# A helical minibinder for 5-formyltetrahydrofolate cyclo-ligase, change by change

The starting design is an 85-residue minibinder that lays two helices against the N-terminal helical stretch of its target, 5-formyltetrahydrofolate cyclo-ligase from Kickxellaceae. Every structure and every effect on binding here is a computational prediction, not a measurement.

Target sequence: MSLLSNAKQQLRKVLRPQLLQIPASELQAESRLIHKHVLAHSTFQQAQHVSIYLSMGAGEVQTYELVDAALAAGKHVYVPRCRGSVMDMVRVPDRAAVASLSRNAWGIPEPGAEEPAADPRLLDFVVVPGLAFDITGNRCGHGRGYYDRYLSQLSSSATTCALCLSKQLLNSVPVGDLDIKPRLLVTPKGIVYQNSEN

Starting design: SPGDTPEIRAEKEKIQKKILKIMEKLVDEALAKMQRIKELTEEKAASGDGKKKEELQKEIDKLSAEVDVIDRILYAKIAEIDALS

Here is the predicted structure of the unmutated complex.
Amino acid sequence: MSLLSNAKQQLRKVLRPQLLQIPASELQAESRLIHKHVLAHSTFQQAQHVSIYLSMGAGEVQTYELVDAALAAGKHVYVPRCRGSVMDMVRVPDRAAVASLSRNAWGIPEPGAEEPAADPRLLDFVVVPGLAFDITGNRCGHGRGYYDRYLSQLSSSATTCALCLSKQLLNSVPVGDLDIKPRLLVTPKGIVYQNSEN
Amino acid sequence: SPGDTPEIRAEKEKIQKKILKIMEKLVDEALAKMQRIKELTEEKAASGDGKKKEELQKEIDKLSAEVDVIDRILYAKIAEIDALS
């Protein structure tokens, strides 16, 4: 592990518990503001194949209402599945399927191993988690690199959209060459960063 | 940095390691304060006394501000390590 990667891991040791201590009412309120901005954005409105991570009950932007909104809008919704170091995306056809997902050892809802994986090139809009972000779009992930590796497989036309609580927005987040920037960064106050496709 | 001699790279890594040790100490301090915040939060939730709740909240706020300072120092230390990479 590089010295920079070690330093990022030290930061994660402090940030992760701080996020877990955010009161549920504050977390829900900020998540709803973030969803409002995502739902209003034209690239989300035009997207037909949307990947949305399923949030833990604390410590990150809550995503279940966004899943509901995407399904209600008739979009194809995909959720992550992790097997070792590999992540893929699995379609969920409706809210009942989401509600019925088994939880893995860490309590995260996850599709079964026999479900087919989506072709990454089909995804139009990918909601990206992270531990911290800065105003220039840099992202500090949870340290396992799943999204950094997965985002490299997307079509060049796909929109990647990071959801960011107020507490997660920092002045500067250092990144290595392998760290992928999202194209959109959405906070409770609005879109604070968007990257042109060109 | 591309172009660093092996001697320059080794000197930079020595500095980065010293910075990392400082960060490890700061993390330990932050985690201890966060554990205290958790304990105070549980005590506050268990209390039925409004004055006690206010006193506990003031201590929680003070510790939270101290952790925020540590966060800012950690961010600066990461930037220092990155600049030497």

The binder's first helix follows the target from L3 past A7 and V14 to Q21. Its second helix covers target L4, L11 and Q18 and reaches K167, L170 and P174. Each design below is built on the best one so far, the parent, and compared with it.

## M34→L

M34, on the binder's first helix, rests against target V14, P17 and Q18, with a backbone hydrogen bond to Q21. Would M34→L be a step backward for this binder?

No, it is a large predicted step forward, and this design becomes the parent. Leucine gives up target V14 but keeps the other contacts, so added contact does not explain the gain. Perhaps the less flexible side chain is easier to hold in place.

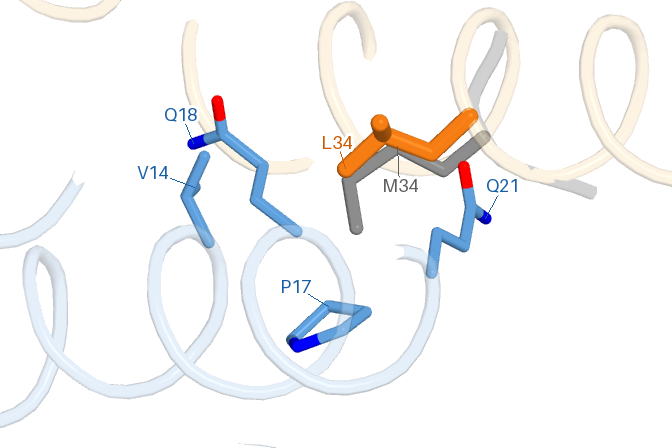
M34→L beside target V14, P17, Q18 and Q21, with the old side chain gray, the new one orange and target residues blue. Here and below, any dashes link polar atoms that lie close in one sampled model; only those that persist from model to model count as bonds in the text.

## K38→R/V67→L

Binder K38, on the first helix, grazes target Q21, while V67, on the second, leans on target Q18. True or false: K38→R/V67→L strengthens binding.

False; predicted binding gets much weaker, and the parent stays. The binder cannot be placed reliably, so its new contacts are unknown. Both replacements are larger and might crowd this end of the interface, but neither is tested alone.

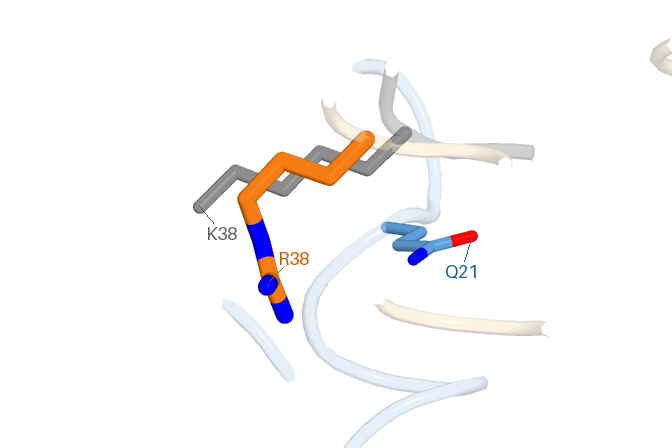
K38→R near target Q21.

## I78→E

I78, on the binder's second helix, nestles among target A7, L11 and P174. What do you think: does I78→E push affinity up or down?

Down, and steeply, in the prediction. No dependable binding arrangement emerges. Glutamate probably pays heavily for taking its charge out of water and into a nonpolar patch.

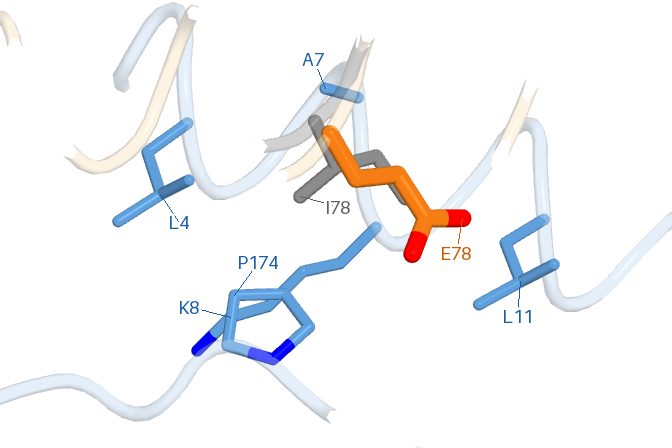
I78→E overlaid on the parent's pose, among target A7, L11 and P174.

## I78→K

Lysine brings the opposite charge to the same binder position, where isoleucine meets target A7, L11 and P174. Is I78→K likely to be harmful to binding?

Yes, it is predicted to be very harmful, and the binder's placement is uncertain. Lysine's hydrocarbon stem still ends in a charge, and this patch seems to welcome neither sign.

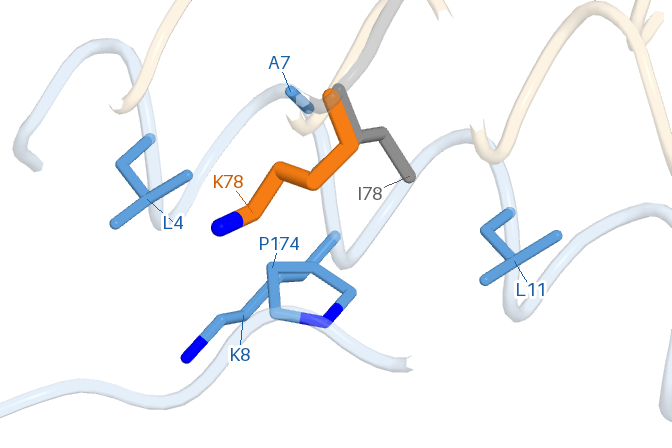
I78→K on the parent's pose, with target A7, K8, L11 and P174.

## E13→S/L74→M

Binder E13, on the first helix, contacts target L3, and L74, on the second, covers target V14. Would E13→S/L74→M set the binder back?

Yes, computed binding worsens greatly, with no trustworthy complex to inspect. Serine may be too short to reach target L3, or methionine may fit less snugly than leucine; the two effects cannot be separated.

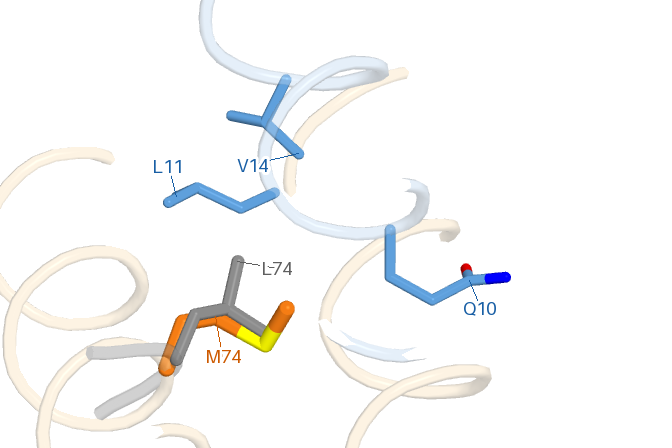
L74→M superimposed on the parent's pose, near target Q10, L11 and V14.

## M23→W/D71→A

M23, on the binder's first helix, touches target A7, while D71, on its second, hydrogen-bonds to target Q18. True or false: M23→W/D71→A tightens binding.

False; modelled binding is far weaker. Tryptophan spreads over target A7, Q10 and L11 and hydrogen-bonds to Q10. Alanine scarcely reaches target Q18, which bonds to binder D68 instead. Meanwhile, binder E13 and K17 lose target L3, and binder L20 loses target N6. The pair may buy local contact at the cost of unseating the start of the first helix.

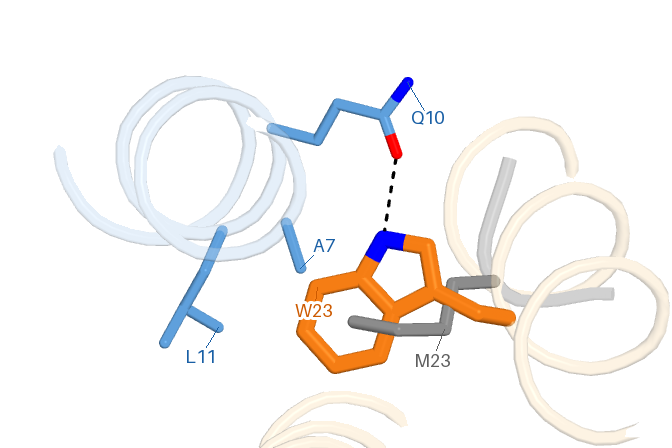
M23→W beside target A7, Q10 and L11.

## I78→A

Return to binder I78 and its target neighbors A7, L11 and P174. In your view, does the small, nonpolar replacement I78→A move affinity up or down?

Down, by a wide predicted margin, and the bound position is unresolved. A lone methyl group probably leaves empty the space that isoleucine fills, so avoiding charge seems insufficient.

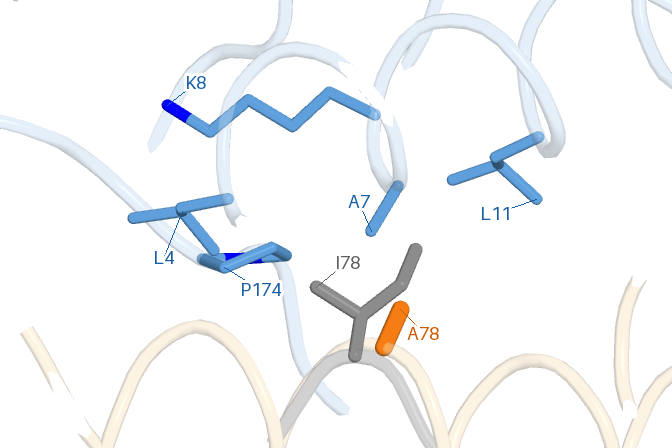
I78→A laid over the parent's pose, facing target A7, L11 and P174.

## I78→L/I81→W

Binder I78 sits against target A7, L11 and P174, and one turn along, binder I81 meets target L4. Is I78→L/I81→W likely to hurt binding?

Yes, the expected harm is large, and no reliable contacts can be read. Leucine branches differently from isoleucine, and tryptophan is much bulkier. Either could spoil the fit while keeping the surface hydrophobic.

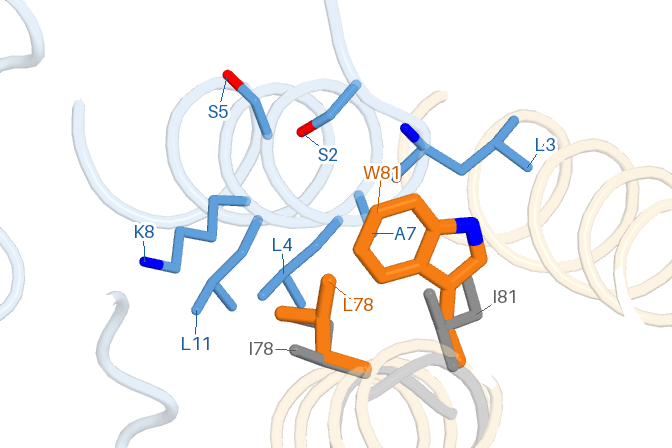
I78→L/I81→W on the parent's pose, with target L3, L4, A7 and L11.

## V27→I

V27, midway along the binder's first helix, fits against target Q10, K13 and V14. Would V27→I, which adds a single carbon, be a step backward?

Yes, predicted binding worsens sharply. The binder finds no convincing placement, so the cause is uncertain, but valine may already fill the available room.

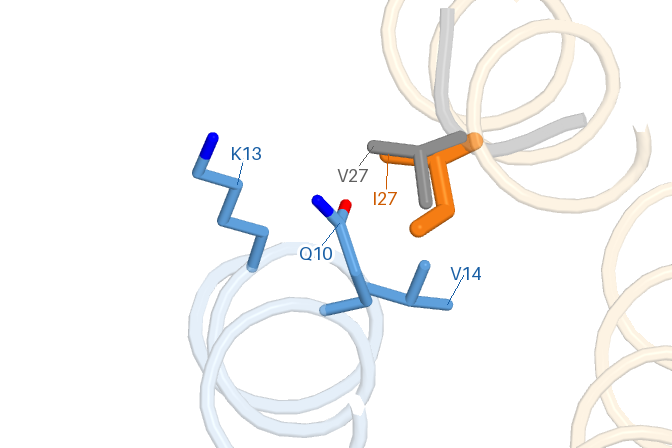
V27→I against target Q10, K13 and V14.

## S85→F

S85, the binder's C-terminal residue, lies beyond the second helix and only brushes target L4. True or false: S85→F strengthens binding to the target.

False; computed binding gets much weaker, and the complex is poorly defined. An aromatic ring could in principle pack against a leucine, and the parent's contacts do not explain so large a loss.

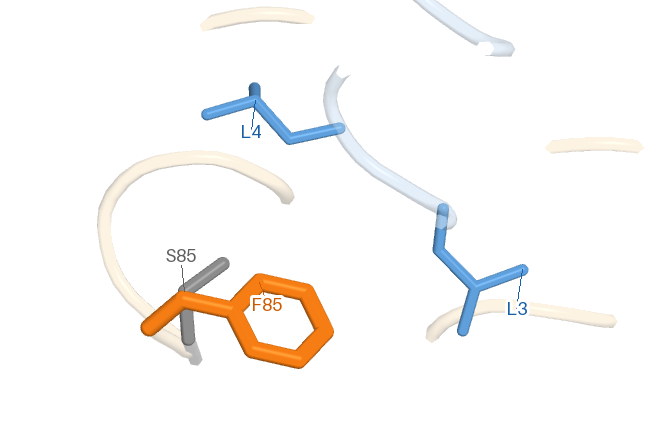
S85→F overlaid on the parent's pose, near target L3 and L4.

## L31→V/I37→F

On the binder's first helix, L31 lightly touches target K13, V14 and P17, and binder I37 just reaches target Q21. Which way would you expect L31→V/I37→F to push affinity?

Far down, according to the prediction, with no clear docking position. Such faint contacts explain little. Valine favors helices less than leucine does, and phenylalanine needs extra room, so the binder's own structure may suffer.

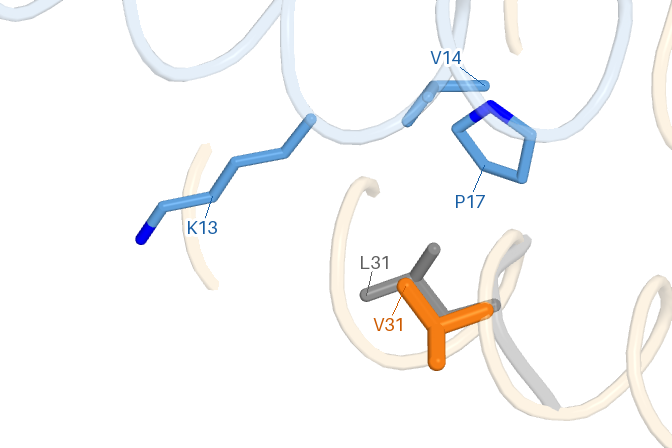
L31→V on the parent's pose, beside target K13, V14 and P17.

## I78→F

Now put an aromatic ring where binder I78 meets target A7, L11 and P174. Is I78→F likely to be harmful?

Yes, it is predicted to do great harm, leaving the binder's orientation in doubt. The ring is plausibly too broad. Together with the charged and smaller replacements, this suggests a site that selects for shape as well as hydrophobicity.

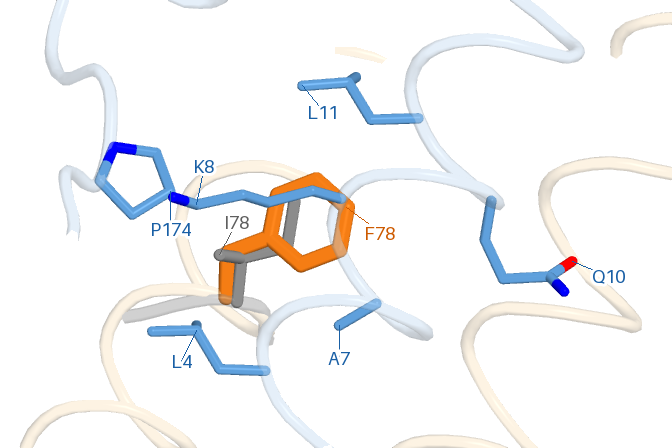
I78→F superimposed on the parent's pose, among target A7, Q10, L11 and P174.

## M23→W

Binder M23, which lies against target A7, now changes while binder D71 stays in place. Would M23→W alone be a step backward?

Yes, modelled binding falls a long way, this time without a credible arrangement. Both designs with tryptophan here fare badly, and this one shows that the loss does not require D71→A. The ring is probably too bulky so close to the target helix.

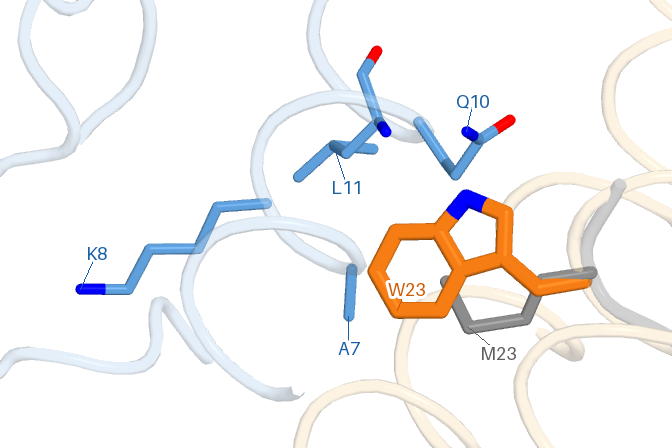
M23→W laid over the parent's pose, with target A7, K8, Q10 and L11.

## V27→Q

Binder V27 touches two polar target residues, Q10 and K13, as well as V14. True or false: V27→Q improves binding.

False; predicted binding is much weaker, and the new contacts cannot be assigned. Polar residues also have hydrocarbon stems, which may be what valine uses. Since glutamine and isoleucine are both larger than valine, limited space would account for both results.

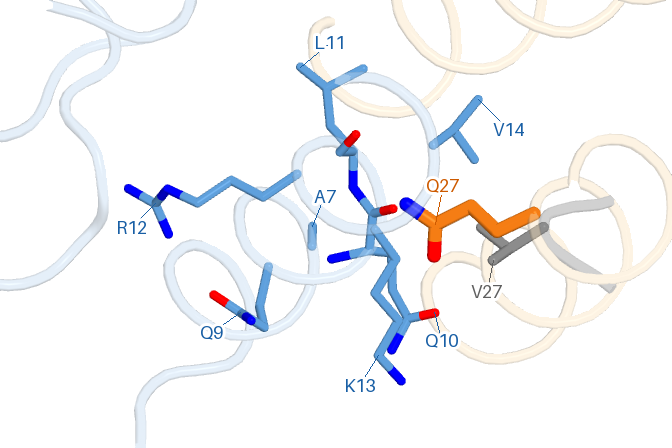
V27→Q on the parent's pose, facing target Q10, K13 and V14.

## Y75→I

Y75, on the binder's second helix, spans target L11 and the target's loop residue L170. What is your guess: does Y75→I send affinity up or down?

Up, by a large predicted margin, making this the new parent. Isoleucine keeps target L11 and releases L170. Elsewhere, binder I78 gains target K8, while binder E24 eases away from target Q10. Removing the large ring may let the second helix settle better against the target helix.

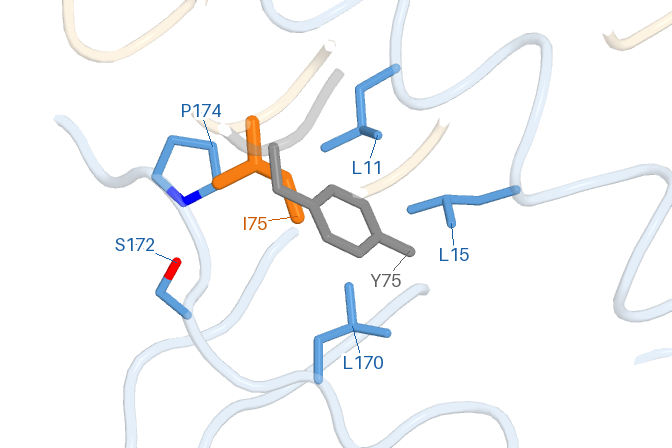
Y75→I with target L11, L15, L170, S172 and P174.

## E24→H/L34→Y

On the first helix, binder E24 now only skims target Q10. Binder L34 contacts target P17 and Q18, with a backbone hydrogen bond to Q21. Is E24→H/L34→Y likely to damage binding?

Yes, the computed damage is severe, and the parent is retained. No secure placement emerges. Tyrosine may be oversized where leucine outperforms methionine, although histidine could also contribute.

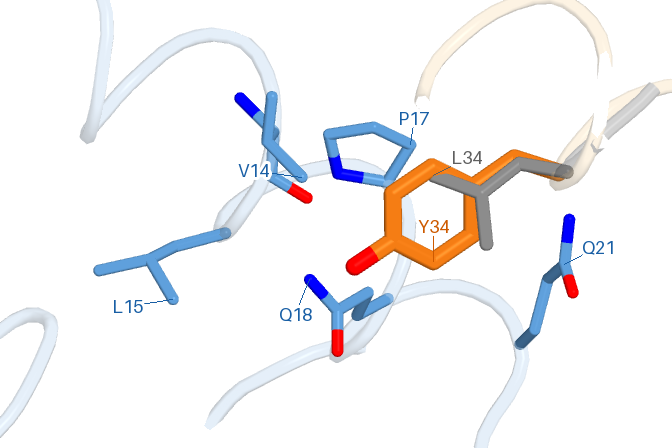
L34→Y overlaid on the parent's pose, near target V14, P17, Q18 and Q21.

## D71→I/L74→I

On the second helix, binder D71 hydrogen-bonds to target Q18, and binder L74 now touches both L11 and V14 of the target. Would D71→I/L74→I be a step backward?

No, it is a predicted step forward, and both changes are kept. Binder I71 covers target V14 and L15, while binder I74 holds only target L11. Target Q18 loses its contact with binder V67 but gains a hydrogen bond from binder D68. Binder M23 and L34 also pick up target Q10 and Q21, respectively. Replacing a charge beside nonpolar residues plausibly helps, but the credit belongs to the pair.

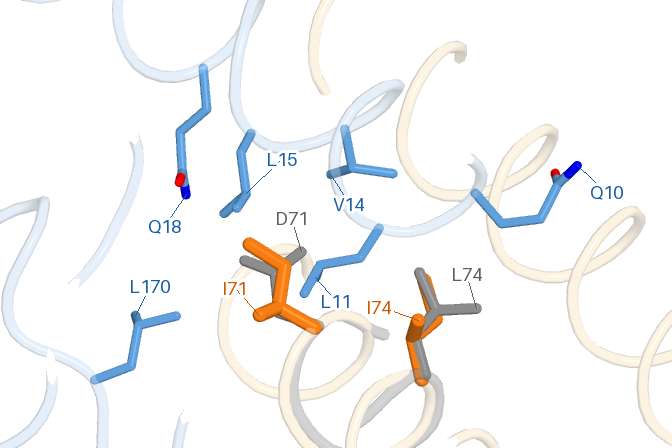
D71→I/L74→I beside target L11, V14, L15 and Q18.

## E13→F

Binder E13, early in the first helix, lies against target L3. True or false: E13→F strengthens binding.

False; predicted binding is essentially unchanged, so the parent stays. Phenylalanine touches the same target leucine and adds no new partner. At this edge of the interface, glutamate's hydrocarbon stem may serve about as well as a ring.

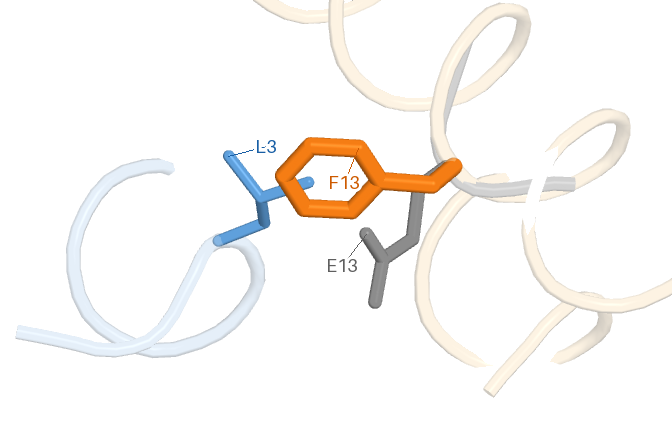
E13→F next to target L3.

## The resulting design and what the target wants

The best design carries M34→L/D71→I/L74→I/Y75→I. It is predicted to bind far better than the start, and its interface is modelled with confidence.

Final sequence: SPGDTPEIRAEKEKIQKKILKIMEKLVDEALAKLQRIKELTEEKAASGDGKKKEELQKEIDKLSAEVDVIIRIIIAKIAEIDALS

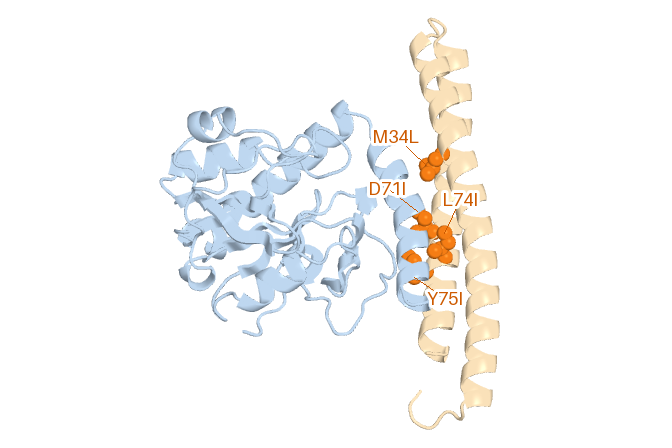
The whole final complex, with the target pale blue, the binder pale orange and the side chains that differ from the start as orange spheres.

The predictions favor a strip of medium-sized aliphatic side chains along the target's A7, L11, V14 and L15. On the binder's second helix, that means isoleucine at 71 and 74, tested together, and at 75 and 78. On the first, they favor methionine over tryptophan at 23, compact valine at 27, and leucine at 34 against target P17, Q18 and Q21.

Polar contacts border this strip: binder D68 forms a salt bridge with target K167 and a hydrogen bond with target Q18, and binder S64 hydrogen-bonds to the same lysine. At the other end, binder E13, Q16 and K17 cover target L3, while binder I81 and D82 cover target L4.

On the binder, the predictions disfavor a charge, a much smaller residue or a ring at 78, larger side chains at 27, and bulky aromatics at 23 or 85. A ring at 13 brings no evident benefit. Overall, they favor side chains that fit the target helix closely over those that merely add hydrophobic bulk.